The target is acylphosphatase from Mobilitalea sibirica.

Target sequence: MILMKFLKKMRNEYVKYQVKNIRYPEFTSGCILRKKYVFSGRVQHVGFRKEVYLIAQKIGLTGWIQNRTDGKVEAQIQGEKSKIEFLIRYMKSLKRIRITNLEEKDITILNQDNDFTII

Starting binder: DLKNLLEKFLSYLKRKIKSGGKKESKEYKKFVEDFYKKLKKYLEKGGKDEEFKKLLEEFFEDMLEIEEKIEKKKQ

Predicted starting complex, target first:
């Protein structure tokens, strides 16, 4: 128990290192979109939510991300299309996280969504 | 930058192995000790950053599996 908590701390430090070292492309200006995602696979307890949170904070995406009781991860992500697409592409590239299925749906934007949170 | 992180992890692991409590499972202790030895060996040889990243990715992936193994023992 105590050792596992410590290993999770090490994982979080590694996630922060990864996000700090991301080379971001030039993002194209465009419409603000909001999308709902449901991620399936090895997506819980692997630092998935933390990594999404840190990237969203850095590039200005808003919304939320949450573990589901069925083992999936659900998120609503709002911002410019190019930034959302980058985030999803980046998360798919990680080997520690294995996304086996991804559901995507366009949803109505929230006019006063100012933060990205982990629920 | 990556080497500094890895040396920090090495120091963390060394302290936890040395101070290991009775409450920790044998599987967790073995898992941590094996990683500590592997990480130390790679740092002494001066491995490439990509090799270190791969090592860390595998370690954190395996961490989930060992947690599941321990939870099954409780049932």
């Amino acid at each position: 128990m105590i050792l596992m908590k410590f290993l999770k701390k090490m994982r979080n430090e590694y996630v922060k290192y990864q996000v700090k070292n991301i080379r971001y492309p030039e993002f194209t200006s465009g419409c603000i979109l909001r999308k709902k995602y449901v991620f399936s696979g090895r997506v819980q307890h692997v630092g998935f939510r933390k990594e999404v949170y840190l990237i969203a904070q850095k590039i200005g995406l808003t919304g939320w991300i949450q573990n589901r009781t069925d083992g999936k991860v659900e998120a609503q992500i709002q911002g410019e299309k190019s930034k959302i697409e980058f985030l999803i592409r980046y998360m798919k590239s990680l080997k520690r996280i294995r996304i086996t299925n991804l559901e995507e749906k366009d949803i109505t934007i929230l006019n006063q969504d100012n933060d990205f949170t982990i629920i | 930058d990556l080497k500094n992180l890895l040396e920090k992890f090495l120091s963390y692991l060394k302290r936890k192995i040395k101070s290991g409590g009775k409450k920790e499972s044998k599987e967790y202790k073995k898992f941590v000790e094996d990683f500590y030895k592997k990480l130390k060996k790679y740092l002494e040889k001066g491995g490439k950053d990509e090799e270190f990243k791969k090592l860390l990715e595998e370690f954190f992936e395996d961490m989930l599996e060992i947690e599941e193994k321990i939870e099954k023992k409780k049932q």

All structures and changes in binding described here are computed predictions, not measurements.

What does L43A+E67Q do, when the binder's Leu43 in helix 2 has no lasting target contact and Glu67 in helix 3 touches target Met4 and pairs with Lys8? Predicted affinity rises, and this becomes the template, the design that later rounds build on. Gln67 keeps Met4 but loses the salt bridge, while Ala43 makes no contact. These contacts do not explain the gain.

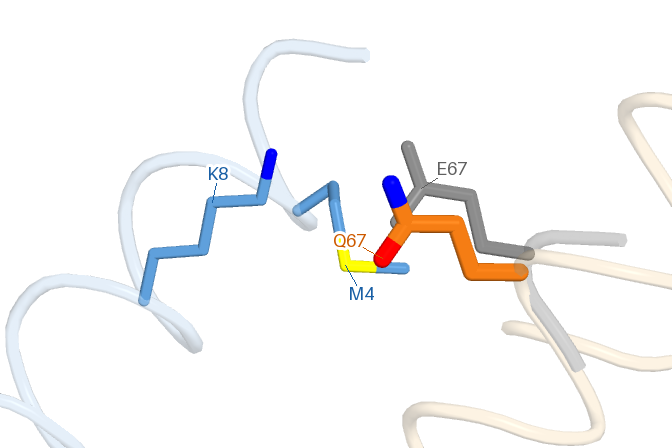
E67Q beside target Met4 and Lys8, with the old side chain gray, the new one orange and target residues blue. Throughout, dashed lines are the polar contacts of just the one model drawn; the text goes by what most predictions agree on, which may be fewer bonds.

How does helix 1 take L2I+L5N+K8R, given that Leu2 rests on target Tyr17, Leu5 on Glu13, Tyr14 and Tyr17, and Lys8 pairs with Glu13? The variant underperforms badly in silico and cannot be placed reliably. Polar asparagine may be a poor cover for the tyrosine rings.

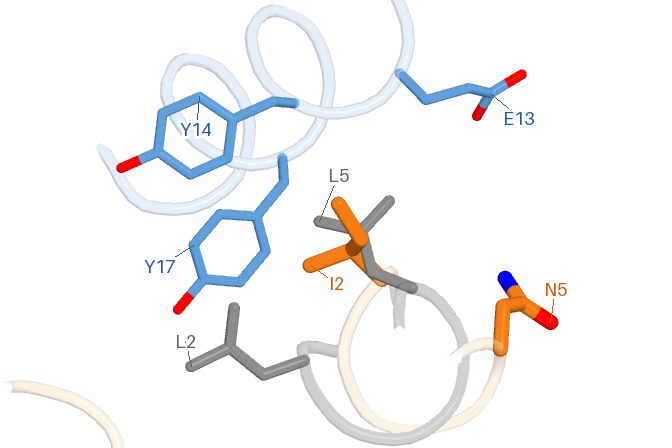
L5N and L2I laid onto the earlier pose, near target Glu13, Tyr14 and Tyr17.

What about E57Y+F60D+K74M in helix 3? Glu57 hydrogen-bonds to target Tyr14 and Gln18, Phe60 lies against Met10, Arg11 and Tyr14, and Lys74 is free. Predicted affinity falls sharply, and the pose is uncertain. Burying a charge in place of a ring and removing hydrogen bonds could both be costly.

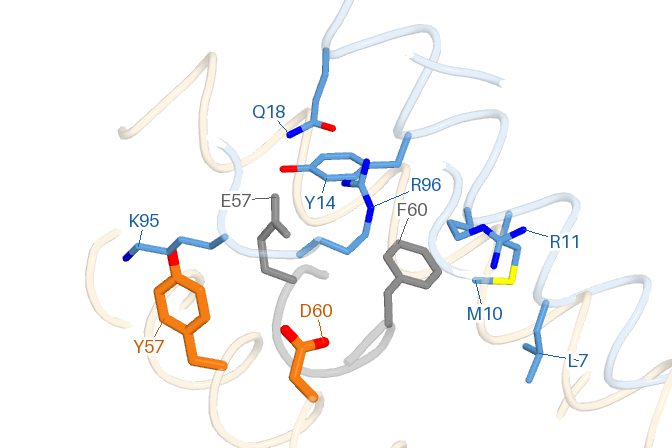
F60D and E57Y laid onto the earlier pose, near target Met10, Arg11, Tyr14 and Gln18.

How does F9W+L56I+E61A fare? In helix 1, Phe9 touches target Met10 and Glu13; in helix 3, Leu56 touches Tyr14 and Glu61 pairs with Arg42. The set is expected to enhance affinity greatly and becomes the template. Trp9 spans target Met10 and Tyr14 and hydrogen-bonds to Glu13, Ile56 keeps Tyr14, and Ala61 only grazes Arg42, Lys95 and Arg96. The larger ring or reduced crowding at position 61 may help, but neither is tested alone.

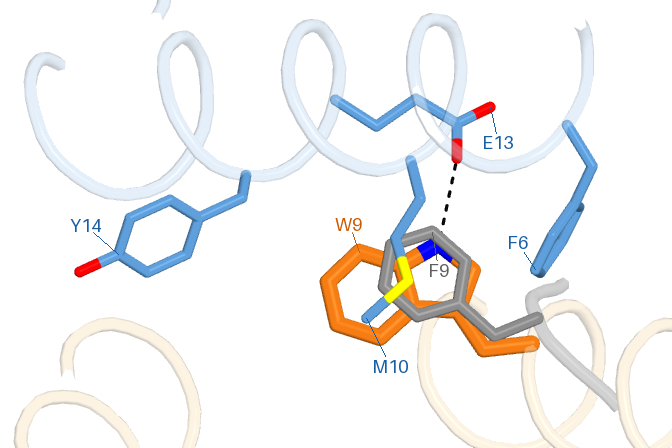
F9W among target Phe6, Met10, Glu13 and Tyr14.

Does K16R+K23P matter, when Lys16 in helix 1 has no lasting contact and Lys23 in the following loop just brushes target Met1? It is predicted to be strongly deleterious. Neither new residue engages the target, and the binder shifts, with Leu2 leaving target Tyr17. Proline may distort the loop.

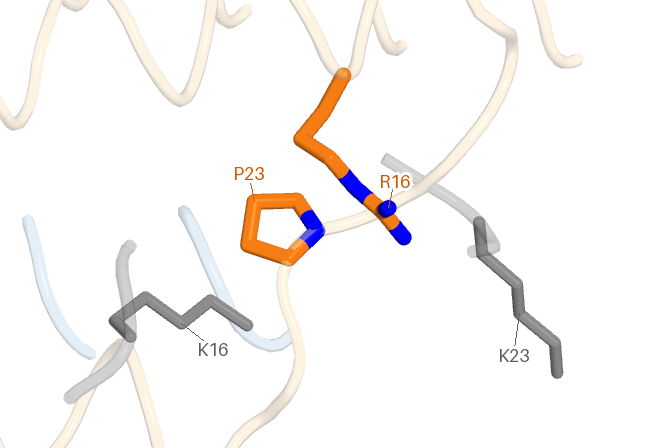
K16R and K23P, with the old binder laid onto the new pose and no target residue close enough to draw.

What follows from K53S+F60M in helix 3, where Lys53 touches target Gln18 and Phe60 touches Met10, Arg11 and Arg96? Predicted affinity falls steeply. Ser53 hydrogen-bonds to target Tyr14, but Met60 keeps only Arg11, and in the shifted pose the binder's Glu57 loses Tyr14. A flexible chain probably fills the site less well than a ring.

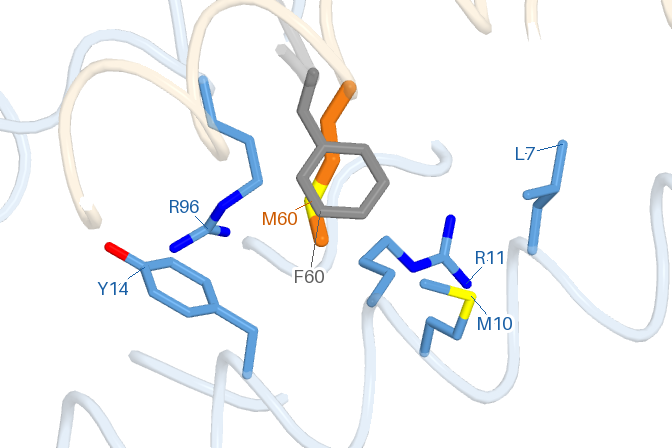
F60M near target Leu7, Met10, Arg11, Tyr14 and Arg96.

What happens with W9L+L64A, which replaces the ring on target Met10, Glu13 and Tyr14 and the helix 3 leucine on Arg42 and Val46? The pair is predicted to be neutral, so the template stays. Leu9 keeps Met10, and Ala64 meets Arg42 and His45. The binder shifts and brings Leu2 and Leu5 onto target Tyr14, perhaps compensating for the lost ring.

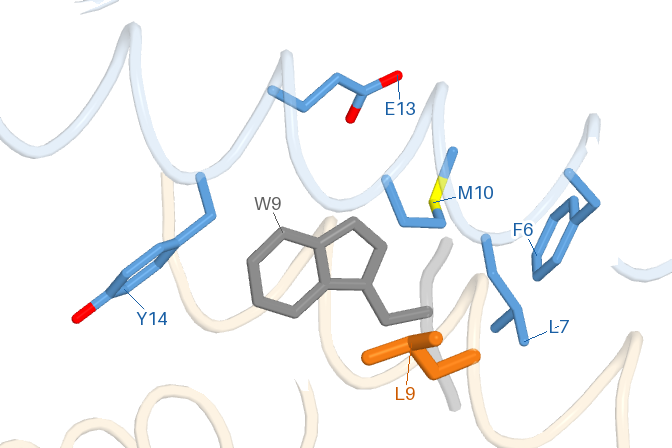
W9L near target Met10, Glu13 and Tyr14.

And I56F+E57M? Ile56 touches target Tyr14, while Glu57 hydrogen-bonds to Tyr14 and the backbone of Lys95 and Arg96, touches Leu94 and forms a salt bridge with Arg96. The pair is expected to reduce affinity greatly. Phe56 still meets Tyr14, but Met57 merely leans on Lys95 and Arg96. Losing the carboxylate's polar network is the likely cost.

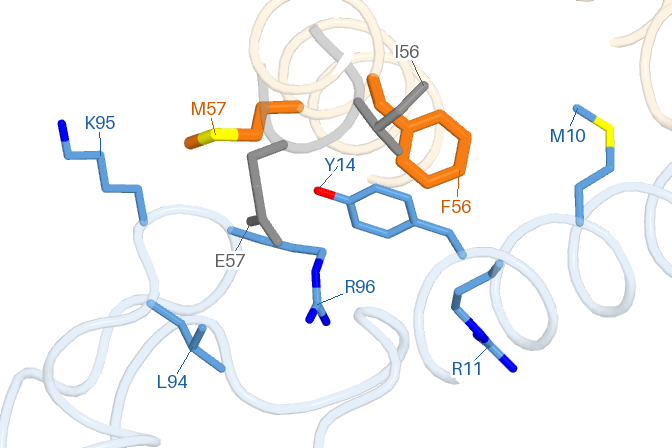
E57M and I56F near target Tyr14, Leu94, Lys95 and Arg96.

How does F60M+K74M compare, changing the ring on target Met10, Arg11 and Arg96 along with the free Lys74? It underperforms heavily in silico. Met60 reaches Arg11, Tyr14 and Arg96 but loses Met10. Since Met74 touches nothing, the missing ring is the likelier cause.

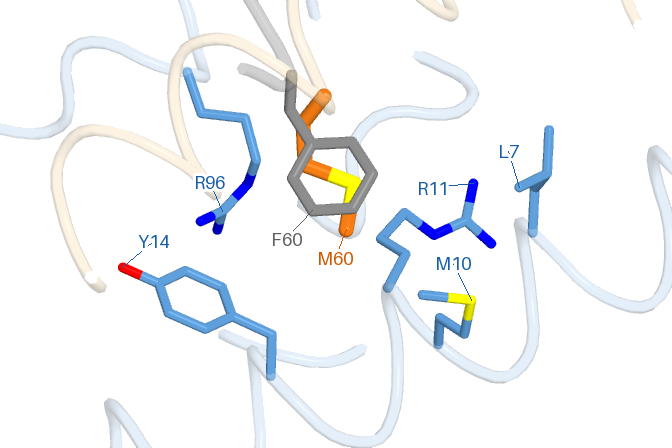
F60M beside target Met10, Arg11, Tyr14 and Arg96.

Where does I56A+A61N lead, with Ile56 on target Tyr14 and Ala61 at the fringe of Arg42, Lys95 and Arg96? Predicted affinity falls. Ala56 still touches Tyr14, and Asn61 gains hydrogen bonds to Arg42 and Arg98. These may not repay the loss of hydrophobic bulk at position 56, or position 61 may suit a small residue.

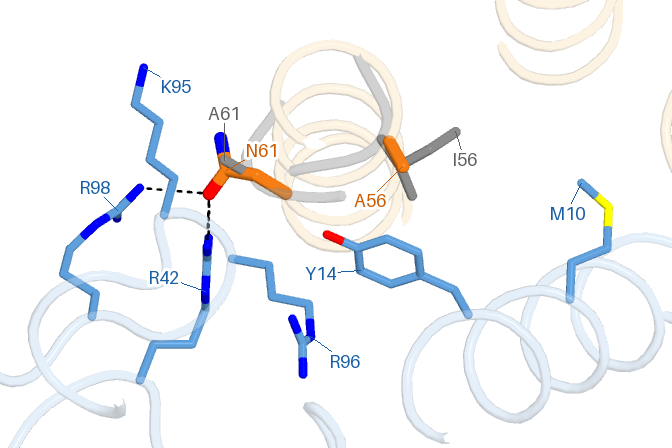
A61N and I56A near target Tyr14, Arg42, Arg96 and Arg98.

What comes of F52Y+E57A+I70L, all in helix 3? Phe52 lies on target Tyr14 and Tyr17, Glu57 links Tyr14 to the Lys95–Arg96 loop, and Ile70 is free. The set is predicted to be highly deleterious. The pose moves, Tyr52 and Leu70 make no lasting contact, and Ala57 touches only target Lys95. Two anchors are probably weakened together.

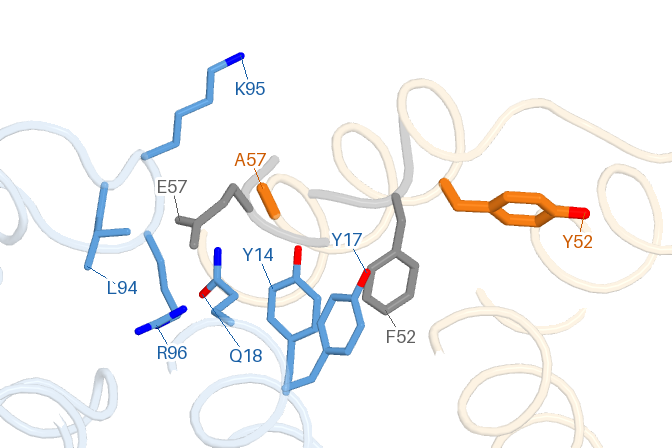
E57A and F52Y near target Tyr14, Tyr17, Lys95 and Arg96.

Does W9F+D49P+Q67M move the prediction? Trp9 meets target Met10, Glu13 and Tyr14, while in helix 3 Asp49 skims Tyr17 and Gln67 now has no lasting partner. The set is predicted to be neutral and is not kept. Phe9 holds Met10 and Tyr14, Pro49 still skims Tyr17, and Met67 reaches Met1 and Leu3. The binder's Tyr12 takes over the hydrogen bond to target Glu13, which may make tryptophan dispensable.

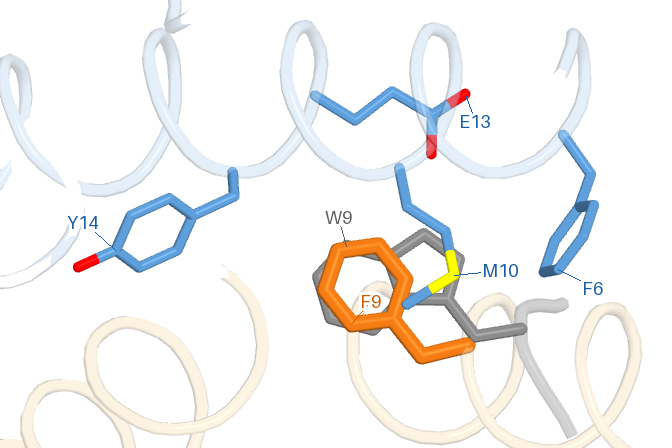
W9F among target Phe6, Met10, Glu13 and Tyr14.

What is the effect of K16L+E65D, when Lys16 has no lasting contact and Glu65 in helix 3 hardly reaches target Arg42? The pair outperforms the template in silico and replaces it. Leu16 settles against target Phe6, and Asp65 forms salt bridges with Arg42 and Arg98. Both suit their surroundings, so either could supply the gain.

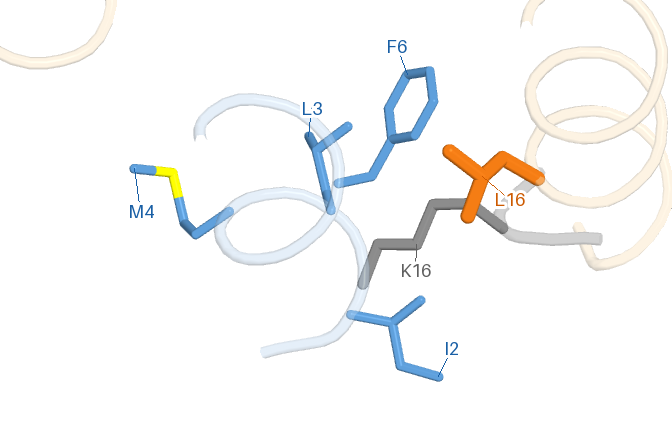
K16L near target Ile2, Leu3, Met4 and Phe6.

How is K53Q+E57D received, with Lys53 now hydrogen-bonded to target Ser93 and Glu57 linking Tyr14 to the Lys95–Arg96 loop? Predicted affinity falls a long way. Gln53 only brushes Tyr14, and Asp57 keeps the Tyr14 hydrogen bond but loses the loop. Aspartate, one carbon shorter, seems unable to span both.

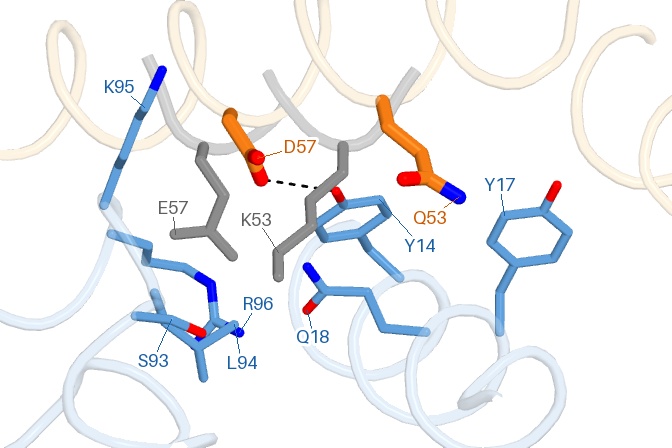
E57D and K53Q near target Tyr14, Ser93, Lys95 and Arg96.

What of Y12Q+E57D, which alters the same glutamate and the helix 1 tyrosine resting on target Phe6? It is expected to reduce affinity substantially. Gln12 loses contact, and the pose shifts. This time Asp57 holds the target loop and gives up Tyr14, again suggesting too short a reach.

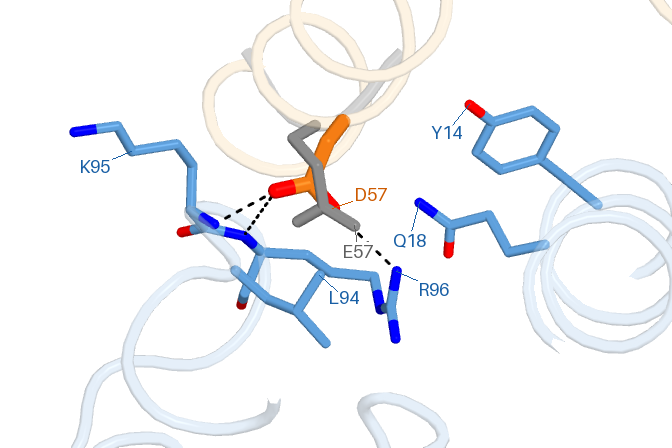
E57D near target Tyr14, Leu94, Lys95 and Arg96.

How does K29Q+K53Q+E68T perform? Lys29 in helix 2 is free, Lys53 bonds to target Ser93, and Glu68 in helix 3 pairs with Arg42. The variant underperforms by a wide margin in silico. Gln29 and Thr68 have no lasting partners, and Gln53 only skims target Tyr14, Gln18, Tyr90 and Leu94. Either lost polar contact could be responsible.

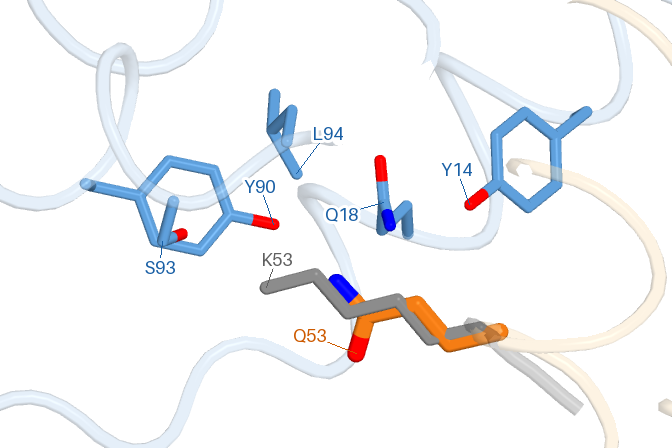
K53Q near target Tyr14, Gln18, Tyr90, Ser93 and Leu94.

What does E24P+E57D bring, changing a loop residue that grazes target Met1 and the glutamate between Tyr14 and Arg96? It is predicted to be strongly deleterious. Pro24 gains target Leu3, and Asp57 keeps Tyr14 and touches Lys95. The Arg96 salt bridge and backbone hydrogen bonds disappear, probably outweighing the new contact.

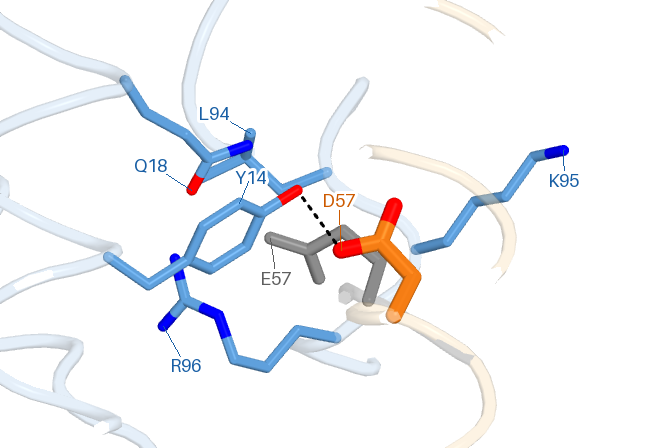
E57D beside target Tyr14, Lys95 and Arg96.

And E7K+Y12Q+E57D, where Glu7 in helix 1 is free, Tyr12 covers target Phe6 and Glu57 ties Tyr14 to the target loop? Predicted affinity falls drastically. No dependable pose emerges, so the contacts cannot be read, though the result agrees with the earlier Y12Q+E57D round.

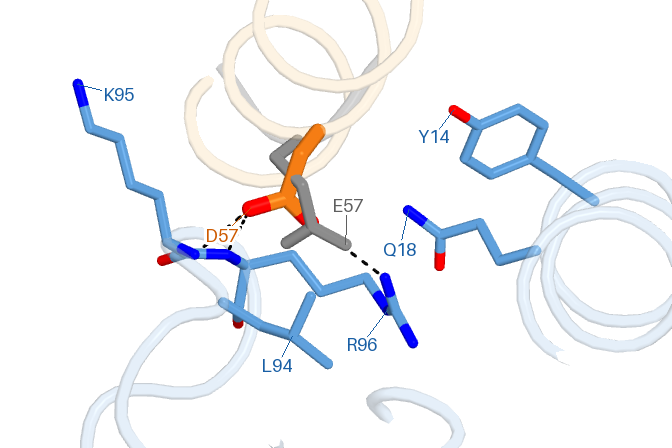
E57D with target Tyr14, Gln18, Leu94, Lys95 and Arg96.

What results from L5K+L64E, with Leu5 against target Glu13 and Tyr17, and Leu64 against Arg42 and Val46? The pair is expected to reduce affinity severely. Glu64 keeps its neighbors and adds a salt bridge to target Arg11, but Lys5 leaves Tyr17 and scarcely meets Glu13. Opposite charges nearby apparently do not make up for lost hydrophobic cover.

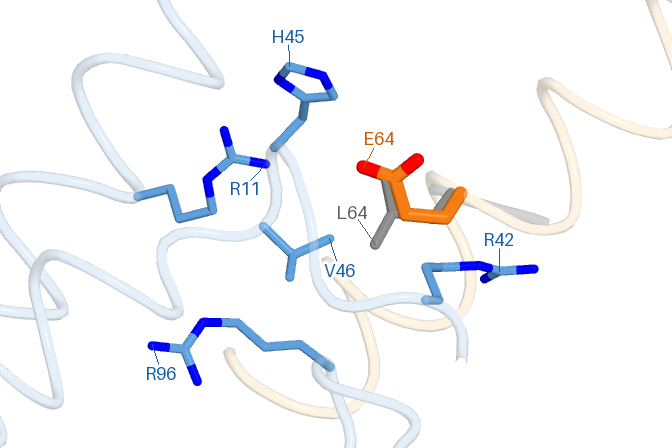
L64E near target Arg11, Arg42, His45, Val46 and Arg96.

The best design carries L43A+E67Q, F9W+L56I+E61A and K16L+E65D. It far outperforms the starting binder in silico, and its interface is confidently modelled.

Final binder: DLKNLLEKWLSYLKRLIKSGGKKESKEYKKFVEDFYKKLKKYAEKGGKDEEFKKLIEEFFADMLDIQEKIEKKKQ

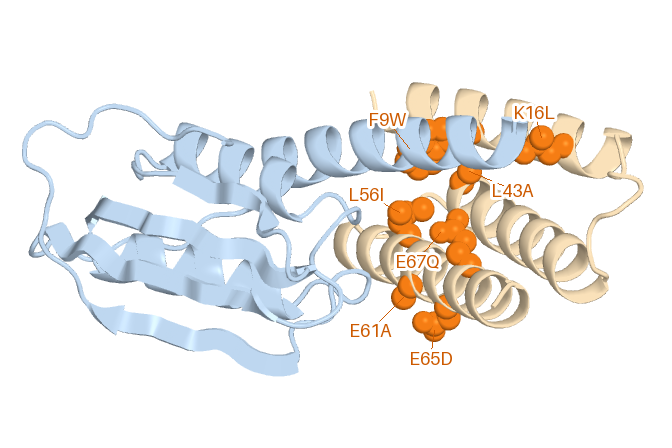
The final complex, with the target pale blue, the binder pale orange and side chains that differ from the start as orange spheres.

The predictions favor hydrophobic cover along the target helix that carries Phe6, Leu7, Met10, Tyr14 and Tyr17. The binder supplies it with leucines at 2, 5 and 16, aromatic rings at 12, 52 and 60, and isoleucine at 56. Phe60 appears especially hard to replace, whereas position 9 accepts tryptophan, phenylalanine or leucine in the combinations tried.

Beside this strip, they favor glutamate at 57, long enough to join target Tyr14 to the Lys95–Arg96 loop. They also favor lysine at 53 near target Ser93, alanine at 61, a nonpolar residue at 64, and acids at 65 and 68 facing the target's Arg42 and Arg98 patch. Substitutions came in groups, so these preferences are inferences. The predictions argue against shortening or neutralizing Glu57, removing the ring at 60, putting polar residues at 5 or 12, and placing proline at 23 or 24 in the binder's loop.